Designing a minibinder against Hymenobacter glyoxalase

Target glyoxalase sequence: MFFKSFSFLQPTLMPVTNSSTARDTALLAMRPLIEGVPAYETPQTVADFLHHTLRPLLKLQNMPLLLTLTDYVHDHHIPLAQRSSTEQQRLLTDLLARNVKLRYTLVGLIAGLFTAAETAFYRQHRPELNRRLIEMATHRLLDQLPALHQ

Starting binder sequence: MPLSKEEIRRLMRQAQDRVVDFILNGKDYDDDGFDAGFDDIYEEAFERLKEHGLTEEEFYAYFRYSD

A model of the two together, with the target as the first chain:
């Protein structure tokens, strides 16, 4: 097979052992159902990663994402409840797009749950996947605006 | 001399409007500057209200009575 690869140039850490495989198995078992298809062993495109890795993890982490944003808004006295629905959407969109600390916190809540293969793919596409992760998280959080007002 | 509750609410809304403007129109947040901008706006508002007898605890509790 012509897949005799030059990947042996990557330093050999120990082959992924039972402990790494056991972690990845548990991580996949935690995820809500991806409709139609389980995660493939290696994402081949960014689109595959968004649909098969990020979507299930954003759903799994919905409460941590919501609570993180809610605490930030409360702790910094951001006046969401006083604004129209349109203004609330603009405020949260701009906050999530532009606040570096908040963005990295949200990214960490998701990326910390990647399998080894997903981490490798993510590292090759990090700036793009971070932007898309925040876009998807933002959309998810905007659908839950009433929960942010409590 | 204490301000009326209506005047306090008006000054609080002005500070909140400045925070909204900062979020929507402020500089990029490549560091911790975003949080500091909020603090500066609210601290300026509180300093004016403090002269009229408002405590810091009362000032920040006021955001819980919005609407």
């Amino acid at each position: 097979m012509f897949f005799k690869s030059f990947s042996f140039l990557q330093p050999t850490l120990m082959p992924v052992t039972n402990s790494s495989t056991a972690r990845d198995t548990a991580l996949l078992a935690m995820r809500p159902l991806i409709e139609g298809v389980p995660a493939y062993e290696t994402p081949q495109t960014v689109a595959d990663f968004l649909h098969h890795t990020l979507r299930p993890l954003l759903k799994l982490q919905n409460m941590p994402l919501l609570l993180t944003l809610t605490d930030y808004v409360h702790d910094h006295h951001i006046p969401l409840a006083q604004r129209s629905s349109t203004e609330q959407q603009r405020l949260l969109t701009d906050l999530l797009a532009r606040n570096v600390k908040l963005r990295y916190t949200l990214v960490g809540l998701i990326a910390g749950l990647f399998t080894a293969a997903e981490t490798a793919f993510y590292r090759q596409h990090r700036p793009e996947l971070n932007r898309r992760l925040i876009e998807m998280a933002t959309h998810r959080l905007l659908d839950q605006l009433p929960a942010l007002h409590q | 001399m204490p301000l009326s509750k209506e005047e306090i609410r008006r000054l609080m809304r002005q500070a909140q409007d400045r925070v909204v403007d900062f979020i929507l129109n402020g500089k990029d947040y490549d560091d911790d500057g975003f949080d500091a901008g909020f603090d500066d706006i609210y601290e300026e508002a509180f300093e004016r209200l403090k002269e009229h007898g408002l405590t810091e605890e009362e000032f920040y509790a006021y955001f819980r009575y919005s609407d």

All structures and outcomes here come from computation, and none was measured in an experiment.

Round 1. The starting binder, the first reference, has no reliable placement on the target, so its loop residue Gly26 and helix 2 residue Phe38 have no assignable contacts. Is p.Gly26Ser + p.Phe38Leu a gain, a loss or a wash? Prediction: a gain, and this becomes the reference. Ser26 makes a backbone hydrogen bond with target Arg98, and Leu38 rests against target Tyr72 and His76. Leucine may fit beside these rings better than phenylalanine, or serine may steady the loop.

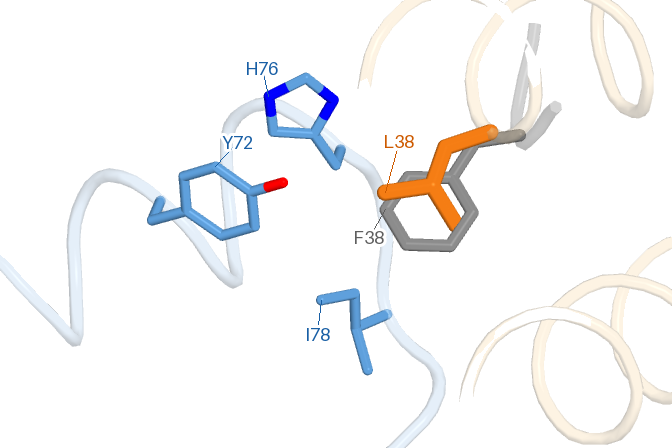
The p.Phe38Leu site, with the old side chain in gray, the new one in orange and target Tyr72, His76 and Ile78 in blue. Here and below, any dashes link polar atoms that lie close in one sampled model; some don't hold up in repeat predictions, and the text doesn't count them.

Round 2. Binder Val20, in helix 1, sits against target Pro79, Arg83 and Leu91, while binder Phe63, in helix 3, meets target His77. Does p.Val20Asp + p.Phe63Tyr do anything to binding at all? Prediction: yes, it weakens it, and the reference stays. The binder can no longer be placed reliably, plausibly because burying a carboxylate beside proline and leucine is costly, though Tyr63 may contribute.

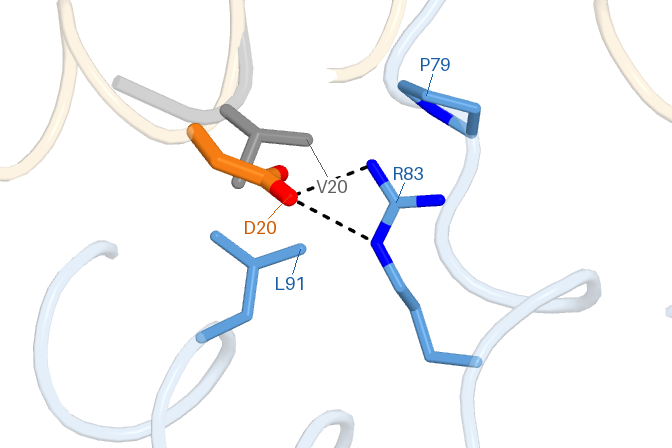
The p.Val20Asp site with target Pro79, Arg83 and Leu91.

Round 3. Binder loop residue Asp28 grazes target Ala97 and Arg98. Binder Asp35, in helix 2, hydrogen-bonds to target Tyr72 and Asn99, lies against Tyr72 and His76, and forms a salt bridge with Lys101. Does p.Asp28Ser + p.Asp35Ser outperform the reference at binding? Prediction: no, it underperforms and is dropped. No dependable binding arrangement emerges. Short, neutral serine probably cannot sustain the Asp35 network, although that change is not tested alone.

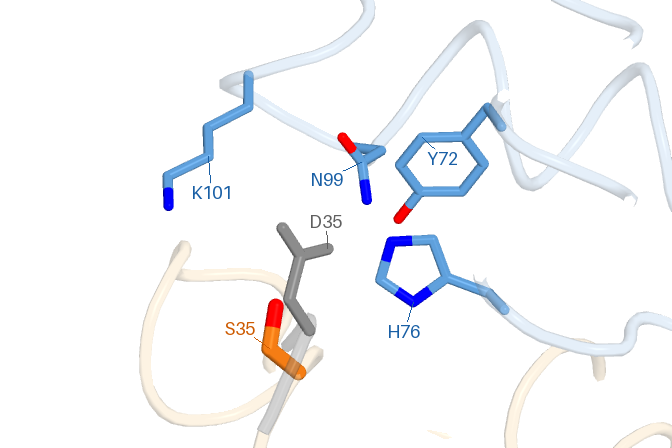
The p.Asp35Ser site with target Tyr72, His76, Asn99 and Lys101.

Round 4. Binder Val20 still contacts target Pro79, Arg83 and Leu91, and binder Phe63 contacts target His77. If you tried p.Val20Trp + p.Phe63Thr, what would you anticipate for binding? Prediction: a decline, so neither change is kept. The placement again becomes uncertain. Tryptophan may be too bulky for the space valine fills, while threonine gives up an aromatic contact.

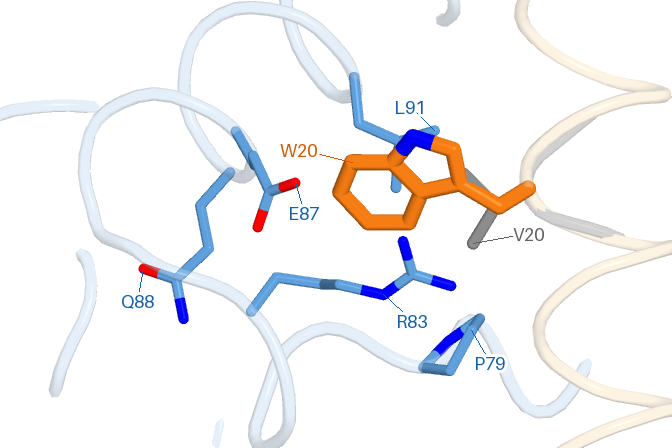
The p.Val20Trp site with target Pro79, Arg83, Glu87, Gln88 and Leu91.

Round 5. In binder helix 1, Gln16 leans on target Pro79, while Leu24 lies against target Arg90, Leu91 and Asp94 and makes a backbone hydrogen bond with Arg98. Does p.Gln16Ala + p.Leu24Arg bind more tightly than the reference? Prediction: yes, more tightly, and both changes carry forward. Ala16 keeps the proline contact, and Arg24 keeps the backbone bond while adding a salt bridge to target Asp94. That bridge may outweigh repulsion from target Arg90, though alanine could also help. Binder Ile23 loses its contacts with target Ile78 and Arg98, and binder Phe63 leaves target His77.

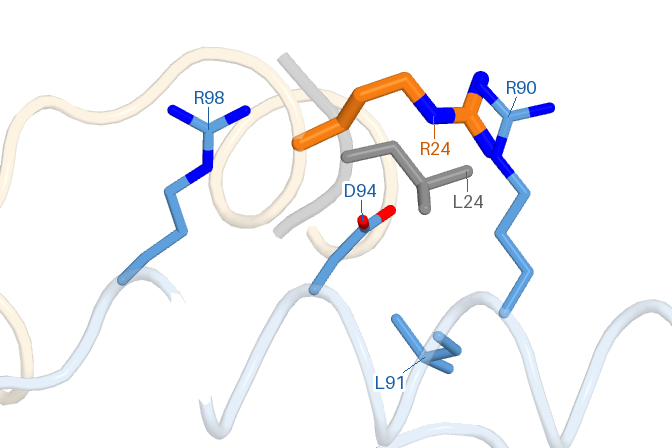
The p.Leu24Arg site with target Arg90, Leu91, Asp94 and Arg98.

Round 6. In binder helix 3, Phe63 now rests on target Pro79, and Tyr65 skims target His74, Ala81 and His149. A quick check on p.Phe63Met + p.Tyr65Gly: gain, loss or wash? Prediction: a loss, and the reference stands. Met63 only brushes target His77, Ile78, Pro79 and Gln82, and Gly65 grazes target Ala81. Binder Ile23 regains target Ile78 and binder Arg64 hydrogen-bonds to target His77, but binder Asp39 loses its hydrogen bond to target His76. Looser contact with the proline, or a helix made floppier by glycine, could be responsible.

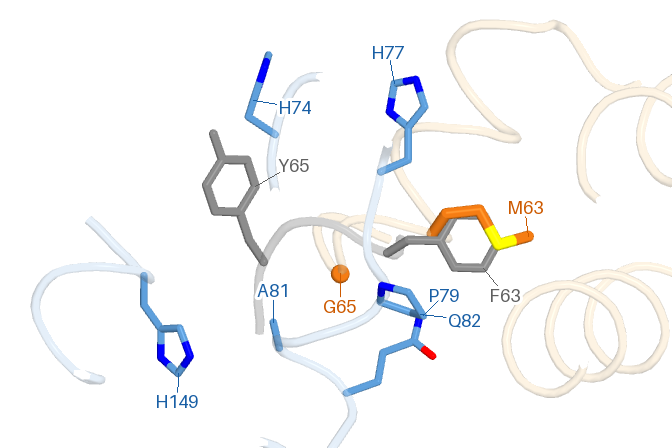
The p.Phe63Met + p.Tyr65Gly sites with target His74, His77, Pro79, Ala81, Gln82 and His149.

Round 7. Binder Ala16 touches target Pro79, and the binder's terminal Asp67 just reaches target Gln82. Does p.Ala16Trp + p.Asp67Glu affect binding at all? Prediction: yes, it weakens it greatly and is discarded. Trp16 spreads over target Pro79, Ala81 and Gln82, while Glu67 stays peripheral. Binder Ile23 gains target Ile78, but binder Asp39 loses its bond to target His76. The large ring may shift the binder unfavorably, though the contacts do not explain so large a drop.

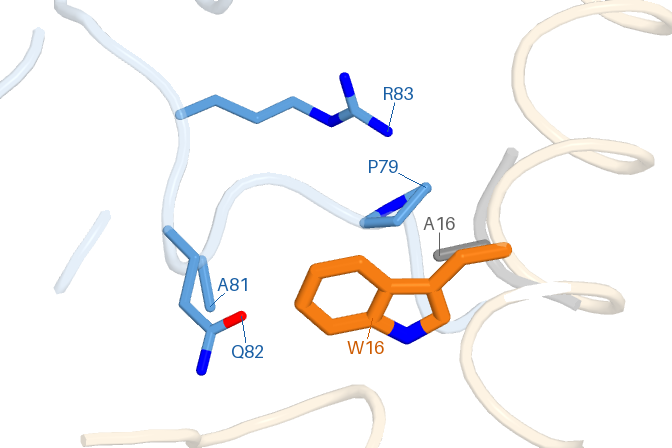
The p.Ala16Trp site with target Pro79, Ala81, Gln82 and Arg83.

Round 8. Binder Leu38 lies against target His76, and its helix 2 neighbor Asp39 hydrogen-bonds to the same histidine. Does p.Leu38Phe + p.Asp39His outperform the reference? Prediction: no, it underperforms and is set aside. Phe38 contacts target His76 and Ile78, but His39 hardly reaches the histidine, and binder Asp35 loses its bond to target Asn99. The added nonpolar contact apparently fails to repay the lost hydrogen bonds.

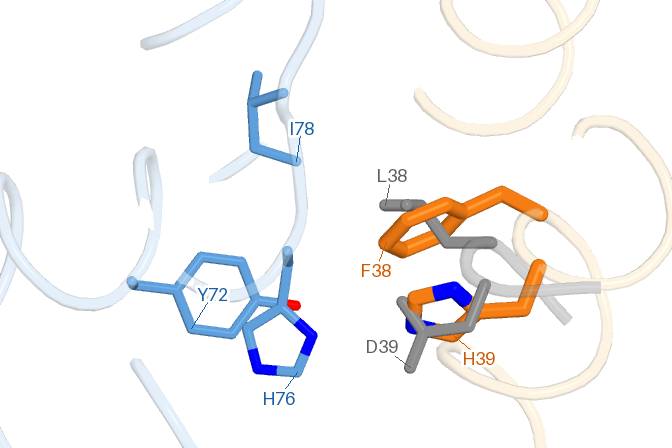
The p.Leu38Phe + p.Asp39His sites with target Tyr72, His76 and Ile78.

Round 9. Binder Ile23, in helix 1, nestles against target Leu91, Asp94 and Leu95. What would you anticipate from p.Ile23Glu? Prediction: a steep decline in binding, so isoleucine stays. This single change leaves the binder without a trustworthy placement. The likely cause is a negative charge pushed between leucines and next to an aspartate that repels it.

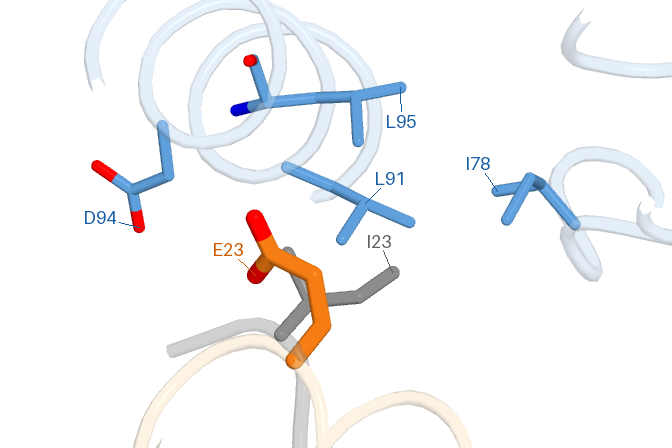
The p.Ile23Glu site with target Ile78, Leu91, Asp94 and Leu95.

Round 10. Binder Ala16 meets target Pro79, and binder Asp35 engages target Tyr72, His76, Asn99 and Lys101. Does p.Ala16Gln + p.Asp35Glu bind more tightly than the reference? Prediction: no, far less tightly, and it is not kept. Gln16 holds the proline contact, but Glu35 retains only target His76, hydrogen-bonding to it as binder Asp39 lets go. Binder Ile23 and Phe63 regain target Ile78 and His77, respectively. Glutamate preserves the charge, so its extra length may disrupt the network, with Gln16 possibly adding to the cost.

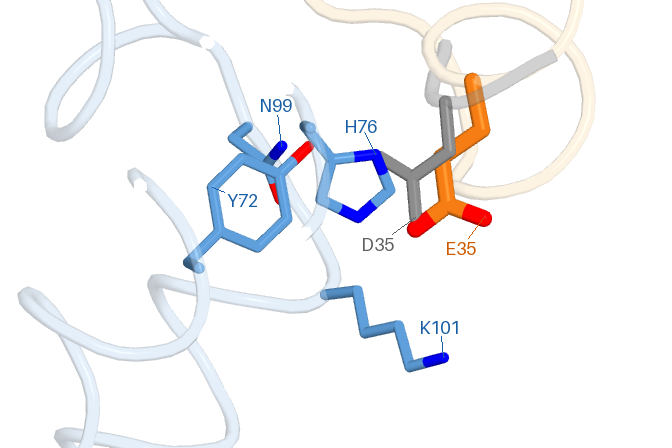
The p.Asp35Glu site with target Tyr72, His76, Asn99 and Lys101.

Round 11. Binder loop residue Ser26 now makes only glancing contact with target Arg98. Is p.Ser26Tyr a gain, a loss or a wash? Prediction: a gain, giving a new reference. Tyr26 lies against that arginine, and binder Tyr65 picks up target Gln88. An aromatic ring offers arginine a broad surface, which plausibly explains the benefit.

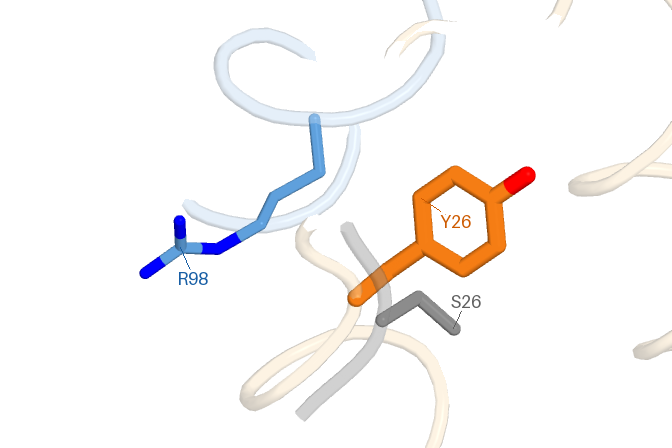
The p.Ser26Tyr site with target Arg98.

Round 12. Binder Phe63 rests on target Pro79, while binder Tyr65 contacts target Leu80, Gln88 and His149, hydrogen-bonding to the last. Does p.Phe63Leu + p.Tyr65Asn do anything to binding? Prediction: yes, it weakens it, and the reference holds. Leu63 meets target His77 instead, and Asn65 finds no lasting partner. Binder Asp39 loses its bond to target His76, and binder Tyr62 its close fit against target Gln82. Removing both rings probably reseats helix 3.

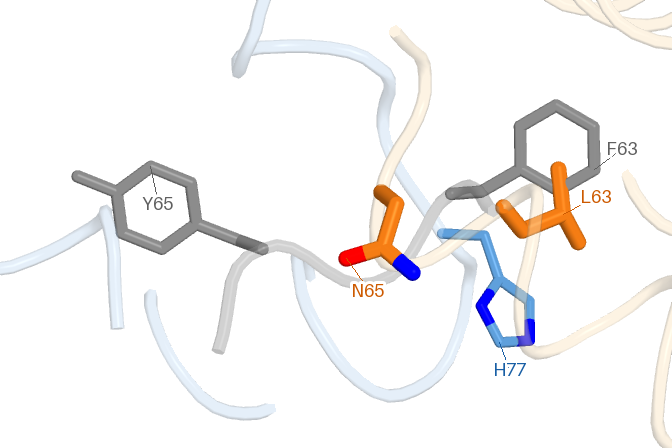
The p.Phe63Leu + p.Tyr65Asn sites with target His77, the old binder overlaid on the new pose.

Round 13. Binder Phe34, in helix 2, sits against target Leu95, Arg98 and Asn99, and binder Phe63 against target Pro79. Does p.Phe34His + p.Phe63Tyr outperform the reference? Prediction: no, it underperforms by a wide margin and is dropped. His34 keeps only target Asn99, now with a hydrogen bond, and Tyr63 merely skims target His77, Ile78 and Ala81. Binder Leu38 shifts from target His76 to Tyr72. Both new rings are more polar, and lost hydrophobic contact at either site could explain the result.

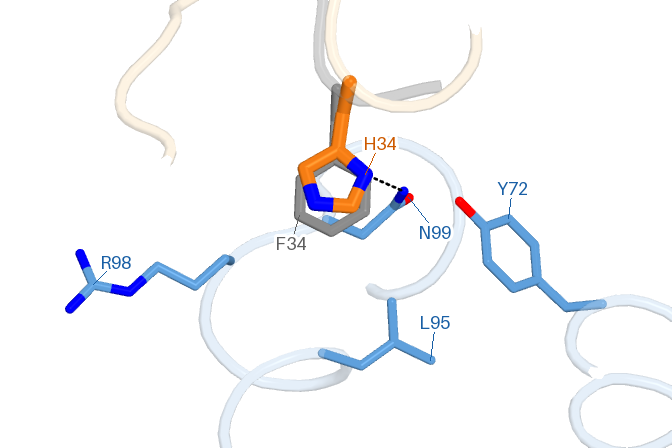
The p.Phe34His site with target Tyr72, Leu95, Arg98 and Asn99.

Round 14. Binder Asp31, early in helix 2, grazes target Val100 and Lys101, and binder loop residue Ser66 grazes target His149 and Gln150. If you tried p.Asp31Pro + p.Ser66Gly, what would you anticipate? Prediction: improved binding, and both changes join the reference. Pro31 settles against target Lys101, while Gly66 brushes target Ala81 and Gln82. Binder Arg64 now contacts and hydrogen-bonds to target His74, as binder Tyr65 leaves target Leu80, Gln88 and His149. Proline may stabilize the start of its helix, or glycine may let the tail rearrange.

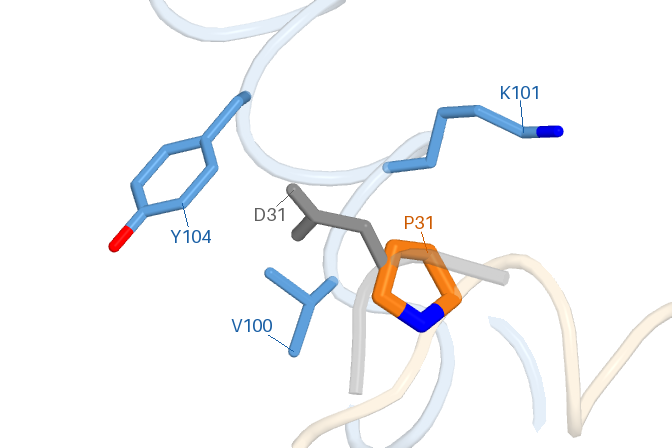
The p.Asp31Pro site with target Val100, Lys101 and Tyr104.

Round 15. Binder Asp35 lies against target Tyr72 and His76, with a hydrogen bond to the tyrosine and a salt bridge to target Lys101. Binder Tyr65 just reaches target Ala81. Does p.Asp35Glu + p.Tyr65Asn bind more tightly than the reference? Prediction: no, less tightly, so it is discarded. Glu35 keeps both polar links but no longer sits snugly on target Tyr72, and Asn65 stays marginal. Binder Phe34 loses target Arg98, and binder Arg64 its bond to target His74. The longer acid may nudge the surfaces apart, though Asn65 could share the blame.

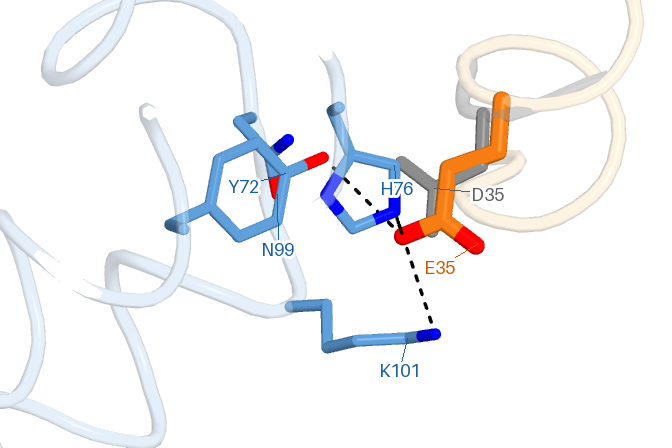
The p.Asp35Glu site with target Tyr72, His76, Asn99 and Lys101.

Round 16. Binder Glu51, in helix 2, has no consistent partner on the target. A quick check on p.Glu51Pro: gain, loss or wash? Prediction: a wash, and the reference is unchanged. Pro51 finds no partner either, although binder Tyr62 loses its close fit against target Gln82. Proline can disrupt helices, but this site outside the interface seems to tolerate it.

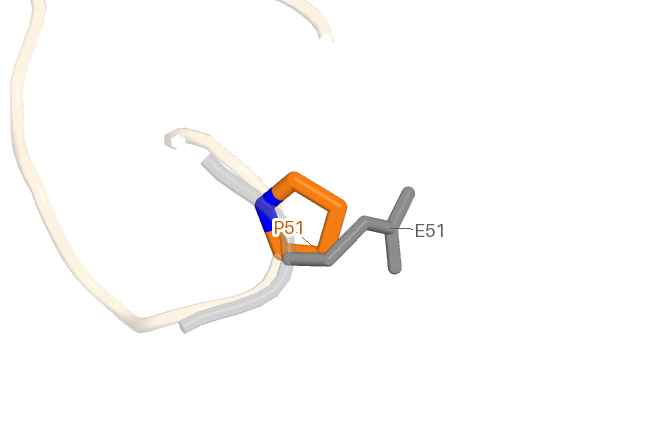
The p.Glu51Pro site, with no target residue near enough to draw.

Round 17. Binder Ala16 touches target Pro79, and binder Tyr62, in helix 3, lies against target Gln82 with backbone and side-chain hydrogen bonds. Does p.Ala16Arg + p.Tyr62Phe affect binding at all? Prediction: yes, it weakens it greatly and is not kept. Arg16 still meets the proline but approaches target Arg83, which loses its salt bridge with binder Asp17. Phe62 makes no lasting contact. Charge repulsion and the missing hydroxyl are both plausible causes.

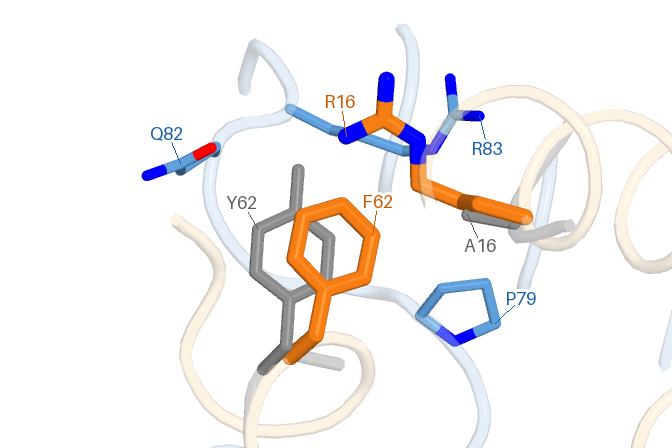
The p.Ala16Arg + p.Tyr62Phe sites with target Pro79, Gln82 and Arg83.

The best design comes from round 14 and carries p.Gln16Ala + p.Leu24Arg + p.Gly26Tyr + p.Asp31Pro + p.Phe38Leu + p.Ser66Gly. It is predicted to bind far better than the start, with a confidently modelled interface.

Final binder sequence: MPLSKEEIRRLMRQAADRVVDFIRNYKDYDPDGFDAGLDDIYEEAFERLKEHGLTEEEFYAYFRYGD

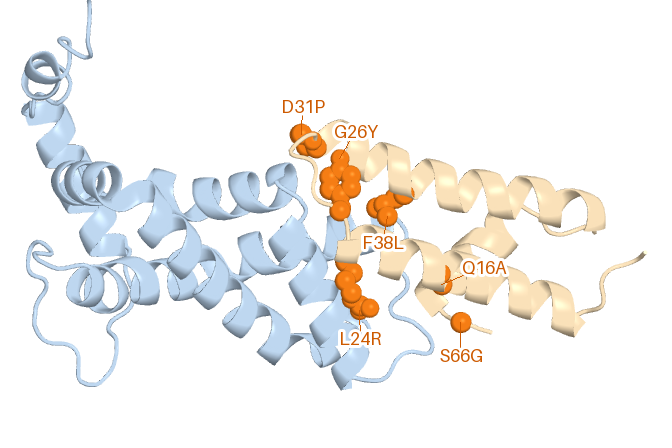
The final complex, with the target in pale blue, the binder in pale orange and side chains that differ from the start as orange spheres.

What does this target want from a binder? In binder helix 1, the predictions favor small Ala16 alongside Val19 at target Pro79, and aliphatic Val20 and Ile23 on the patch formed by target Leu91 and Leu95. Salt bridges flank these contacts, from binder Asp17 to target Arg83 and from binder Arg24 to target Asp94. In the binder's following loop, Tyr29 meets target Val100, and tyrosine is favored over serine at position 26, although Tyr26 is not among the main final contacts.

In binder helix 2, they favor Pro31 by target Lys101, nonpolar Phe34 by target Leu95, Leu38 by target His76, and the short acid Asp35 linking target Tyr72 and Lys101. Farther along, binder Tyr42 and Tyr60 meet target His77, while binder Tyr62, Phe63 and Arg64 engage target Gln82, Pro79 and His74, respectively.

The clearest thing to avoid is an acid at binder position 23. The predictions also disfavor designs with large residues at 16, aspartate or tryptophan at 20, histidine at 34 or 39, or the replacements tried for Asp35, Tyr62 and Phe63, though each of those lessons rests on paired changes.